# Learning a Protein Surface One Mutation at a Time: A Minibinder for a DUF192 Domain Protein

The target is a DUF192 domain-containing protein from the Parcubacteria group.

Target sequence: MKWIWIILIMAGMFGFGYLFENKETKIADMQNLAGTYKIRGVPIDIEIADTDKERIKGLSGRKNLEENEGLLFVFDTEGYHGIWMKDMNFNIDIAWLDKNKKIIHIEKNVSPKTYPKVFYAFEEEKPILSLYVLETKSDFFEKANIKVGDLFEF

Starting binder, 70 residues: SEEEREEFFDAMVDAFFRVTDVDKIESREDVERALRLIRIPNSGYEPTEEDKRELVEAAWERLQEERAAQ

In silico complex, binder last:
Amino acid sequence: MKWIWIILIMAGMFGFGYLFENKETKIADMQNLAGTYKIRGVPIDIEIADTDKERIKGLSGRKNLEENEGLLFVFDTEGYHGIWMKDMNFNIDIAWLDKNKKIIHIEKNVSPKTYPKVFYAFEEEKPILSLYVLETKSDFFEKANIKVGDLFEF
Amino acid sequence: SEEEREEFFDAMVDAFFRVTDVDKIESREDVERALRLIRIPNSGYEPTEEDKRELVEAAWERLQEERAAQ
């Protein structure tokens, strides 16, 4: 009786472990997509924020970014995703991307002093849905000659 | 904290008026649907279900006040 219960628990743990590893593999595949990418031929090292906890943290509290580093927010649904500079210590460039990974809006050289202002994607004065947001160190978009309409393959 | 909640509420209500075609809002349900599209991912605040309901009321009441002032 006691050893049968232990065996069943171990078998259940292996089953859950397999299921968790499969889900963890998908989550790890999303996180393993973090790494060096190219946008318009310029290399950029991308971190992924695709959980609520990671997105809430963002770059807050961080002292700096390296020149070719970025954080890519990945969302599960399209929306009006606002970005503010709460607890930020340096200026950033921000790009919003649609579901096709096309850059639809850019804010350059956004200062921590803008907090509590929230930045959104607009085309002229019309808000645009996004599925991704890319944050980089300031001047990266200018250096890479990144423009609205560009595709970012990640 | 209550300060973080108030900052989040202010930002969400402001966002509602910034990104929503308010002329198409006819009910609290319309407000709720519009608010579902709005997210401030790096806000540092996770709204409760009660917070979400109170956001709908705050945005709806402000919209009615603005319509009455027109």

The structures described here, and every change in binding, are what a computational model predicts, not what anyone has observed.

## A15K

The starting design is the first reference, the best design so far against which each mutation is judged. On its first helix, the binder's Ala15 rests its small side chain against the target's Tyr120. Does A15K, which puts a long, positively charged side chain there, give better affinity than the reference has?

No, the predicted affinity is much poorer, and the starting design remains the reference. The model can't place this variant reliably, so its contacts can't be read. A likely reason is that a charge is poorly suited to a spot beside an aromatic ring.

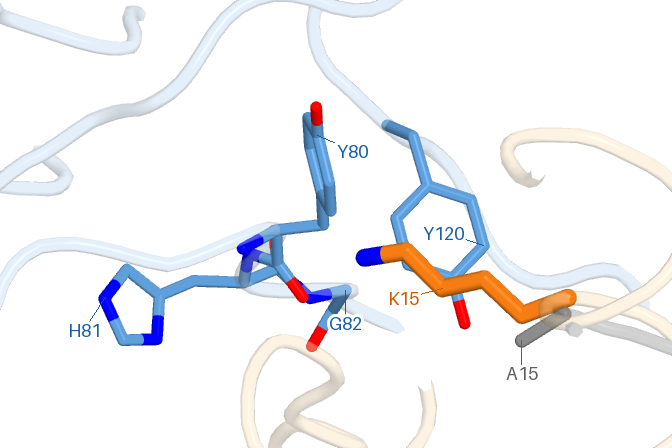
A15K, with the variant laid onto the earlier design's pose, near the target's Tyr80, His81, Gly82 and Tyr120; the old side chain is gray, the new one orange and the target's residues blue. These views use one predicted model apiece and draw its polar contacts as dashes; the description keeps to bonds found in a majority of the models.

## N42L

The binder's Asn42 sits in the loop after its short strand. It hydrogen-bonds to the target's Trp84 twice over, once through its own backbone and once from its side chain to Trp84's backbone. Does N42L, which swaps the amide for a greasy side chain, reduce the binder's affinity for the target?

Yes, the model expects a large drop, so Asn42 stays. The binder shifts in its pose, both hydrogen bonds to Trp84 disappear, and Leu42 makes only slight contact with the target's Ile56. Arg18 also moves from the target's Phe122 to Tyr120. Leucine's side chain can't hydrogen-bond, which probably accounts for part of the loss.

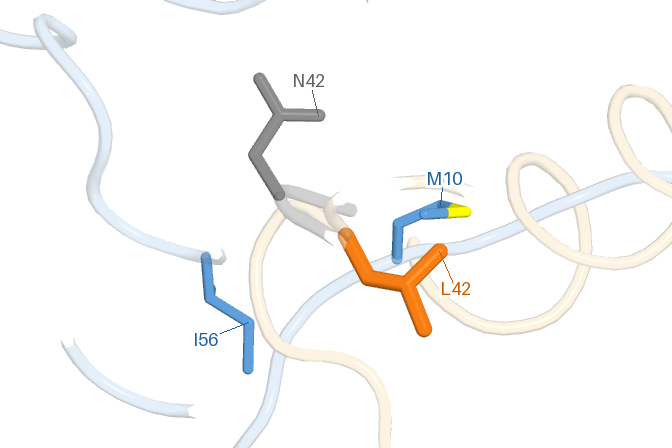
N42L, with the old binder laid onto the new pose, near the target's Met10 and Ile56.

## N42F

The same loop position can be tested with an aromatic ring. The reference still has Asn42 with its two hydrogen bonds to the target's Trp84, itself a large aromatic residue. Is binding impaired by N42F?

Yes, badly, according to the prediction, and the reference is unchanged. Phe42 does lie against Trp84, but both hydrogen bonds are gone. Like leucine, phenylalanine has no polar group in its side chain, so contact between rings apparently doesn't make up for the lost polar contacts.

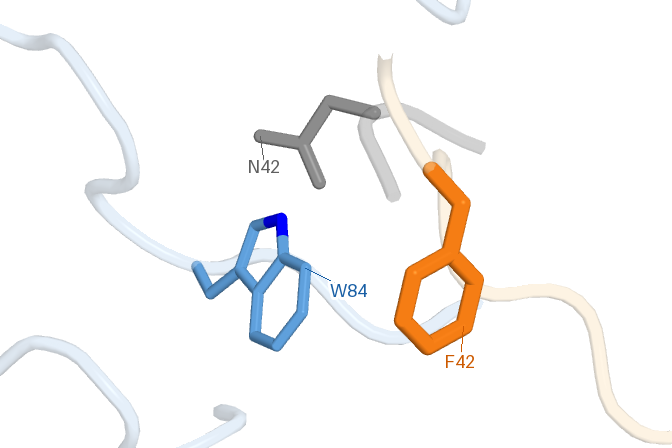
N42F, with the old binder laid onto the new pose, near the target's Trp84.

## L37E

At the end of the binder's second helix, Leu37 pairs with the target's Tyr80 through backbone hydrogen bonding and also covers it with its side chain. How would L37E, which places a negative charge there, change the interaction with the target?

The model expects it to weaken binding, so Leu37 is kept. Interestingly, Glu37 retains both the backbone pairing and the contact with Tyr80. What changes is the character of the side chain: a charged group is probably less at home against an aromatic residue than a hydrophobic one.

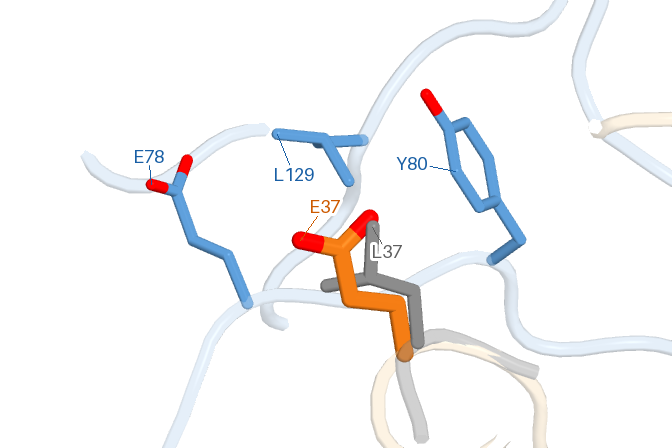
L37E, near the target's Glu78, Tyr80 and Leu129.

## R39S

The binder's Arg39 lies on its short strand, where its backbone pairs with the target's Tyr80 and Gly82 while its side chain lies along His81. Does R39S, a much smaller and uncharged replacement, give better affinity than the reference has?

Yes, the predicted affinity is better, and R39S becomes the new reference. The backbone pairing with Tyr80 and Gly82 survives, Ser39 hydrogen-bonds to His81, and the neighboring Ile38 now rests on Tyr80. Perhaps a short polar side chain suits this spot because it can bond to the histidine without bringing a charge.

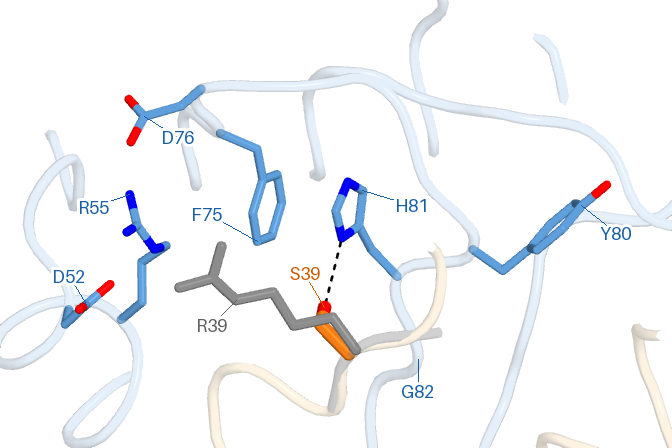
R39S, near the target's Asp52, Arg55, Phe75, Asp76, Tyr80, His81 and Gly82.

## E46I

In a binder loop, Glu46 touches the target's Ile56 but also sits close to Asp52, which carries the same negative charge. Does E46I, which removes that charge, reduce the binder's affinity for the target?

No, the model leaves affinity about as it is, and the reference keeps Glu46. Ile46 still covers Ile56. Removing the like charge might have been expected to help, but here the repulsion seems to cost little.

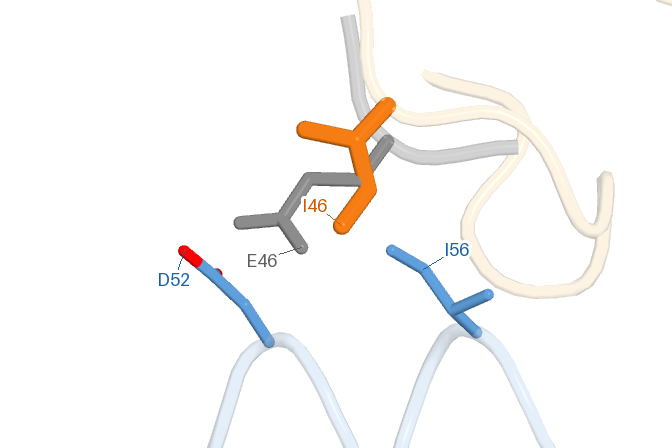
E46I, near the target's Asp52 and Ile56.

## I38N

Ile38, on the binder's strand, presses its hydrophobic side chain against the target's Tyr80. Is binding impaired by I38N, which puts a polar amide in its place?

Yes, the model predicts weaker binding, and Ile38 stays. Asn38 only grazes Tyr80. A polar side chain that finds no hydrogen-bonding partner on the target is probably a poor exchange for a hydrophobic contact.

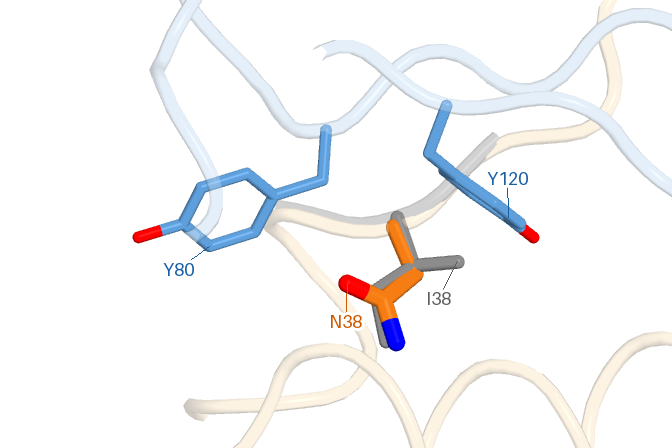
I38N, near the target's Tyr80 and Tyr120.

## A15G

Back on the first helix, the reference still has Ala15 against the target's Tyr120. How would A15G, which removes the side chain altogether, change the interaction with the target?

It would strengthen it, the model predicts, and the new reference carries both R39S and A15G. Yet Gly15 has little contact left with Tyr120, and glycine generally makes helices less stable. The listed contacts don't explain this gain.

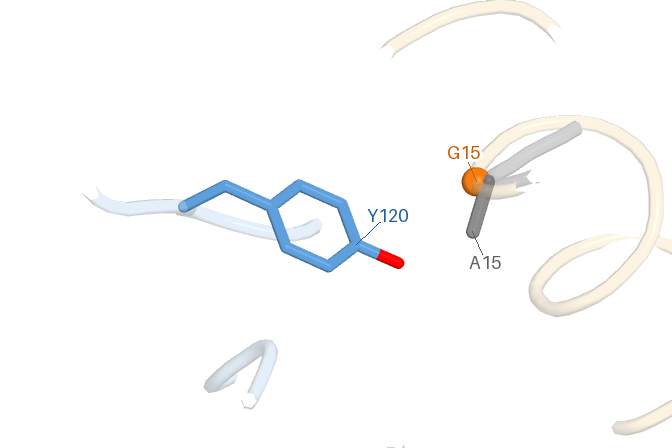
A15G, near the target's Tyr120.

## G15M

Gly15 now leaves Tyr120 almost untouched. Does G15M, which fills the position with a long, uncharged side chain, give better affinity than the reference has?

No, the predicted affinity is about equal, so Gly15 remains. Met15 reaches the target's Tyr80, Val118 and Tyr120, while Arg18 loses a side-chain hydrogen bond to Val118's backbone; the two changes may offset each other. Since long methionine is tolerated here, lysine's trouble at this position probably owes more to its charge than to its length.

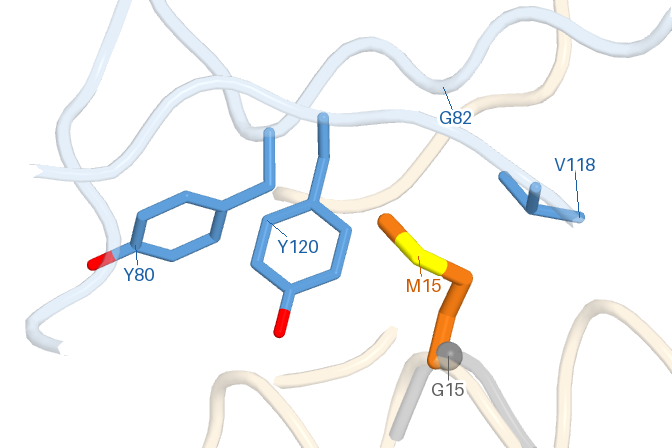
G15M, near the target's Tyr80, Gly82, Val118 and Tyr120.

## I40Y

On the binder's strand, Ile40 nestles against the target's Trp84 and Val118. Does I40Y, which brings in a bulky aromatic ring, reduce the binder's affinity for the target?

Yes, the model predicts a reduction, and Ile40 is retained. Tyr40 keeps Trp84 but loses Val118, and the binder shifts. Ser39 gives up its backbone pairing with Gly82, and Pro41 gives up its pairing with Ile56 and its contact with Arg55. New contacts, including Glu7 with Trp84, don't compensate. Tyrosine is probably too large to fit without disturbing the strand.

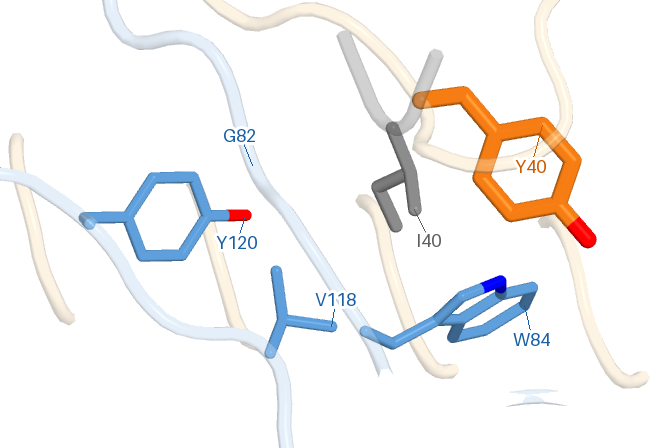
I40Y, near the target's Gly82, Trp84, Val118 and Tyr120.

## S43G

Ser43, in the loop after the strand, touches the target's Trp84. Is binding impaired by S43G, which takes that side chain away?

No, binding is predicted to be preserved, without a gain, so the reference keeps Ser43. Gly43's backbone hydrogen-bonds to the target's Ile56 and Ser60, and Asn42's side chain bonds to Leu59's backbone. In exchange, Pro41 loses its pairing with Ile56, Asn42 loses contact with Ile83, and Ile38 moves from Tyr80 to Tyr120. The gains and losses seem to balance.

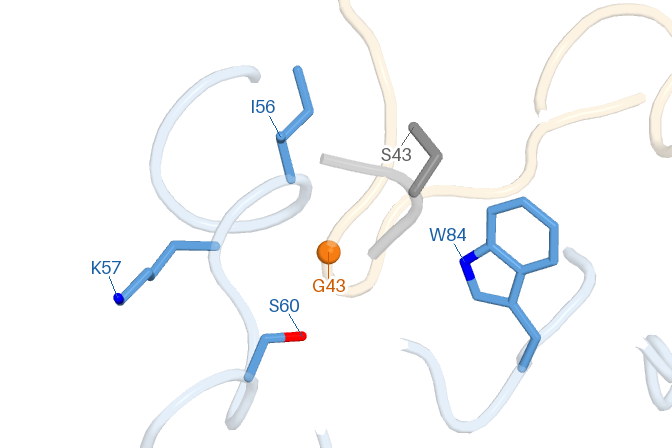
S43G, near the target's Ile56, Lys57, Ser60 and Trp84.

## F8V

Phe8, on the binder's first helix, merely brushes the target's Trp84. How would F8V, a smaller hydrophobic side chain, change the interaction with the target?

It likely wouldn't change it, by the model's estimate, and Phe8 stays. Val8 makes fuller contact with Trp84, but Asn42 loses contact with the target's Phe73 and Ile83. Both residues are hydrophobic, so the position's character hardly changes.

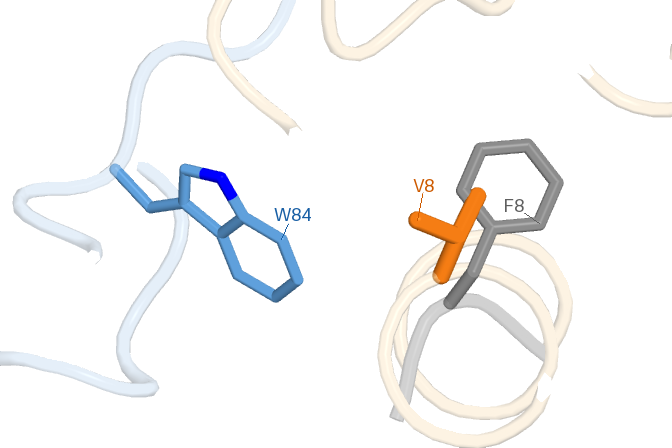
F8V, near the target's Trp84.

## E7S

One turn of thought back along the same helix, Glu7 forms a salt bridge with the target's Lys86 and a hydrogen bond with Tyr115. Does E7S, which gives up the charge, provide better affinity than the reference has?

No, but the predicted affinity is about equal rather than poorer; Glu7 remains. Ser7 makes only faint contact with Trp84 and Tyr115, while the binder's Glu4 takes over the salt bridge with Lys86. That substitute charge may be why the loss costs so little.

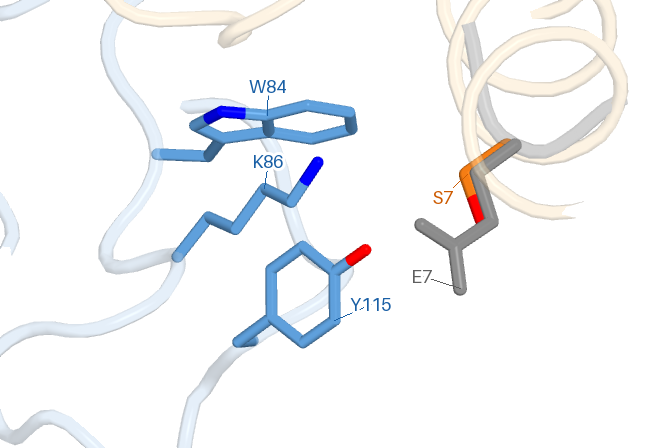
E7S, near the target's Trp84, Lys86 and Tyr115.

## I40L

Ile40 still sits against the target's Trp84 and Val118. Does I40L, a hydrophobic side chain of the same size but different shape, reduce the binder's affinity for the target?

No, the model leaves it about as it is, and Ile40 stays. Leu40 keeps both contacts and adds Gly82, though Pro41 loses its pairing with Ile56 and its contact with Ile83, and Asn42 leaves Phe73. Similar size and greasiness probably explain why leucine is accepted where tyrosine is not.

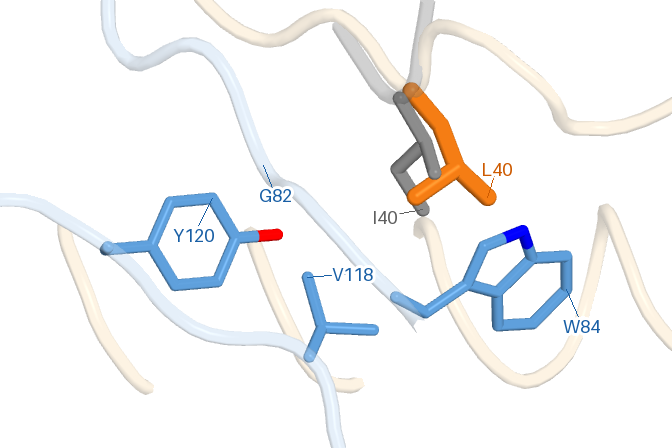
I40L, near the target's Gly82, Trp84, Val118 and Tyr120.

## V19I

Val19, on the binder's first helix, lies among the target's Tyr80, Tyr120 and Pro127. Is binding impaired by V19I, which adds a little more hydrophobic bulk?

No, it's predicted to be preserved, and the reference keeps Val19. Ile19 holds all three contacts and adds Phe122. Elsewhere, Pro41 loses Ile83 and Asn42 loses a backbone pairing with Arg55, which may cancel the benefit.

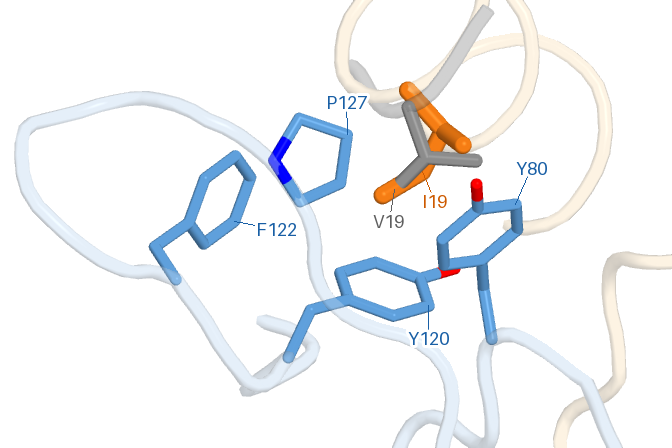
V19I, near the target's Tyr80, Tyr120, Phe122 and Pro127.

## P41G

Pro41, on the binder's strand, touches the target's Arg55, Phe73, Phe75 and Ile83, and its backbone bonds with Ile56. How would P41G, which strips away all that side-chain contact, change the interaction with the target?

It would strengthen it, the model predicts, and P41G joins the reference. Gly41's backbone pairs with the target's Gly82 and Trp84, Ser43's pairs with Ile56, and Asn42's side chain bonds to Glu135 and to Leu59's backbone. Asn42 loses Phe73 and Ile83, and Ile38 loses Tyr80. Proline lacks the backbone N–H that glycine has, so the gain in backbone bonding is a plausible reason.

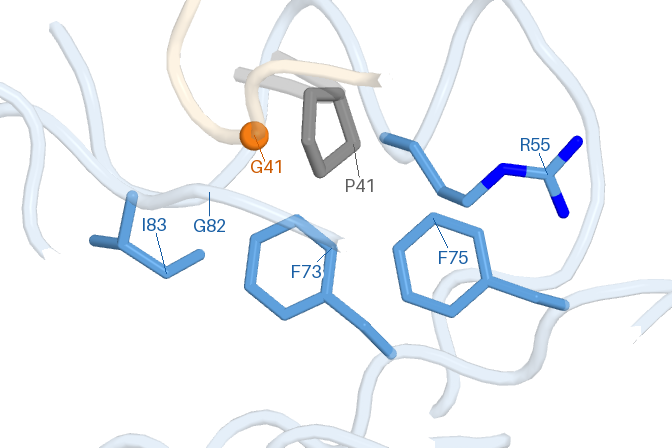
P41G, near the target's Arg55, Phe73, Phe75, Gly82 and Ile83.

## The design that results

The overall best design carries R39S, A15G and P41G. It is predicted to bind far better than the starting design, and the model is confident of its pose.

Final binder: SEEEREEFFDAMVDGFFRVTDVDKIESREDVERALRLISIGNSGYEPTEEDKRELVEAAWERLQEERAAQ

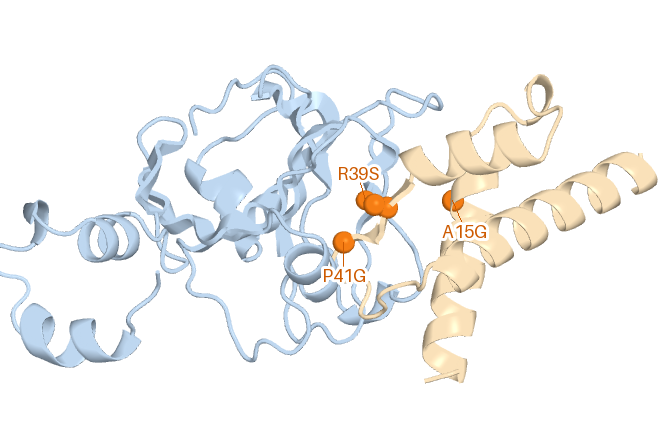
The whole final complex, with the target pale blue, the binder pale orange and the side chains that differ from the start shown as orange spheres.

## What this target wants from a binder

The predictions favor a binder strand, residues 39 to 41, that pairs backbone to backbone with the target's Tyr80, Gly82 and Trp84. Serine suits position 39, where it can also bond to His81. Position 40 wants a mid-sized hydrophobic residue, isoleucine or leucine, rather than tyrosine. Glycine is favored over proline at 41.

Beside the strand, asparagine at 42 looks especially valuable: both hydrophobic replacements are predicted to be very costly. Hydrophobic residues are also favored at 37 and 38, where glutamate and asparagine, respectively, weaken predicted binding.

On the first helix, valine or isoleucine at 19 suits the patch around Tyr80, Tyr120 and Pro127. Position 15 favors glycine or methionine over alanine, for reasons the contacts leave unclear, and lysine is best avoided. Positions 7, 8, 43 and 46 appear more forgiving, at least for the single replacement tried at each.

The broader lesson is to protect backbone pairing and well-placed polar contacts before adding bulk. Several mutations here gain contacts without any predicted gain in affinity.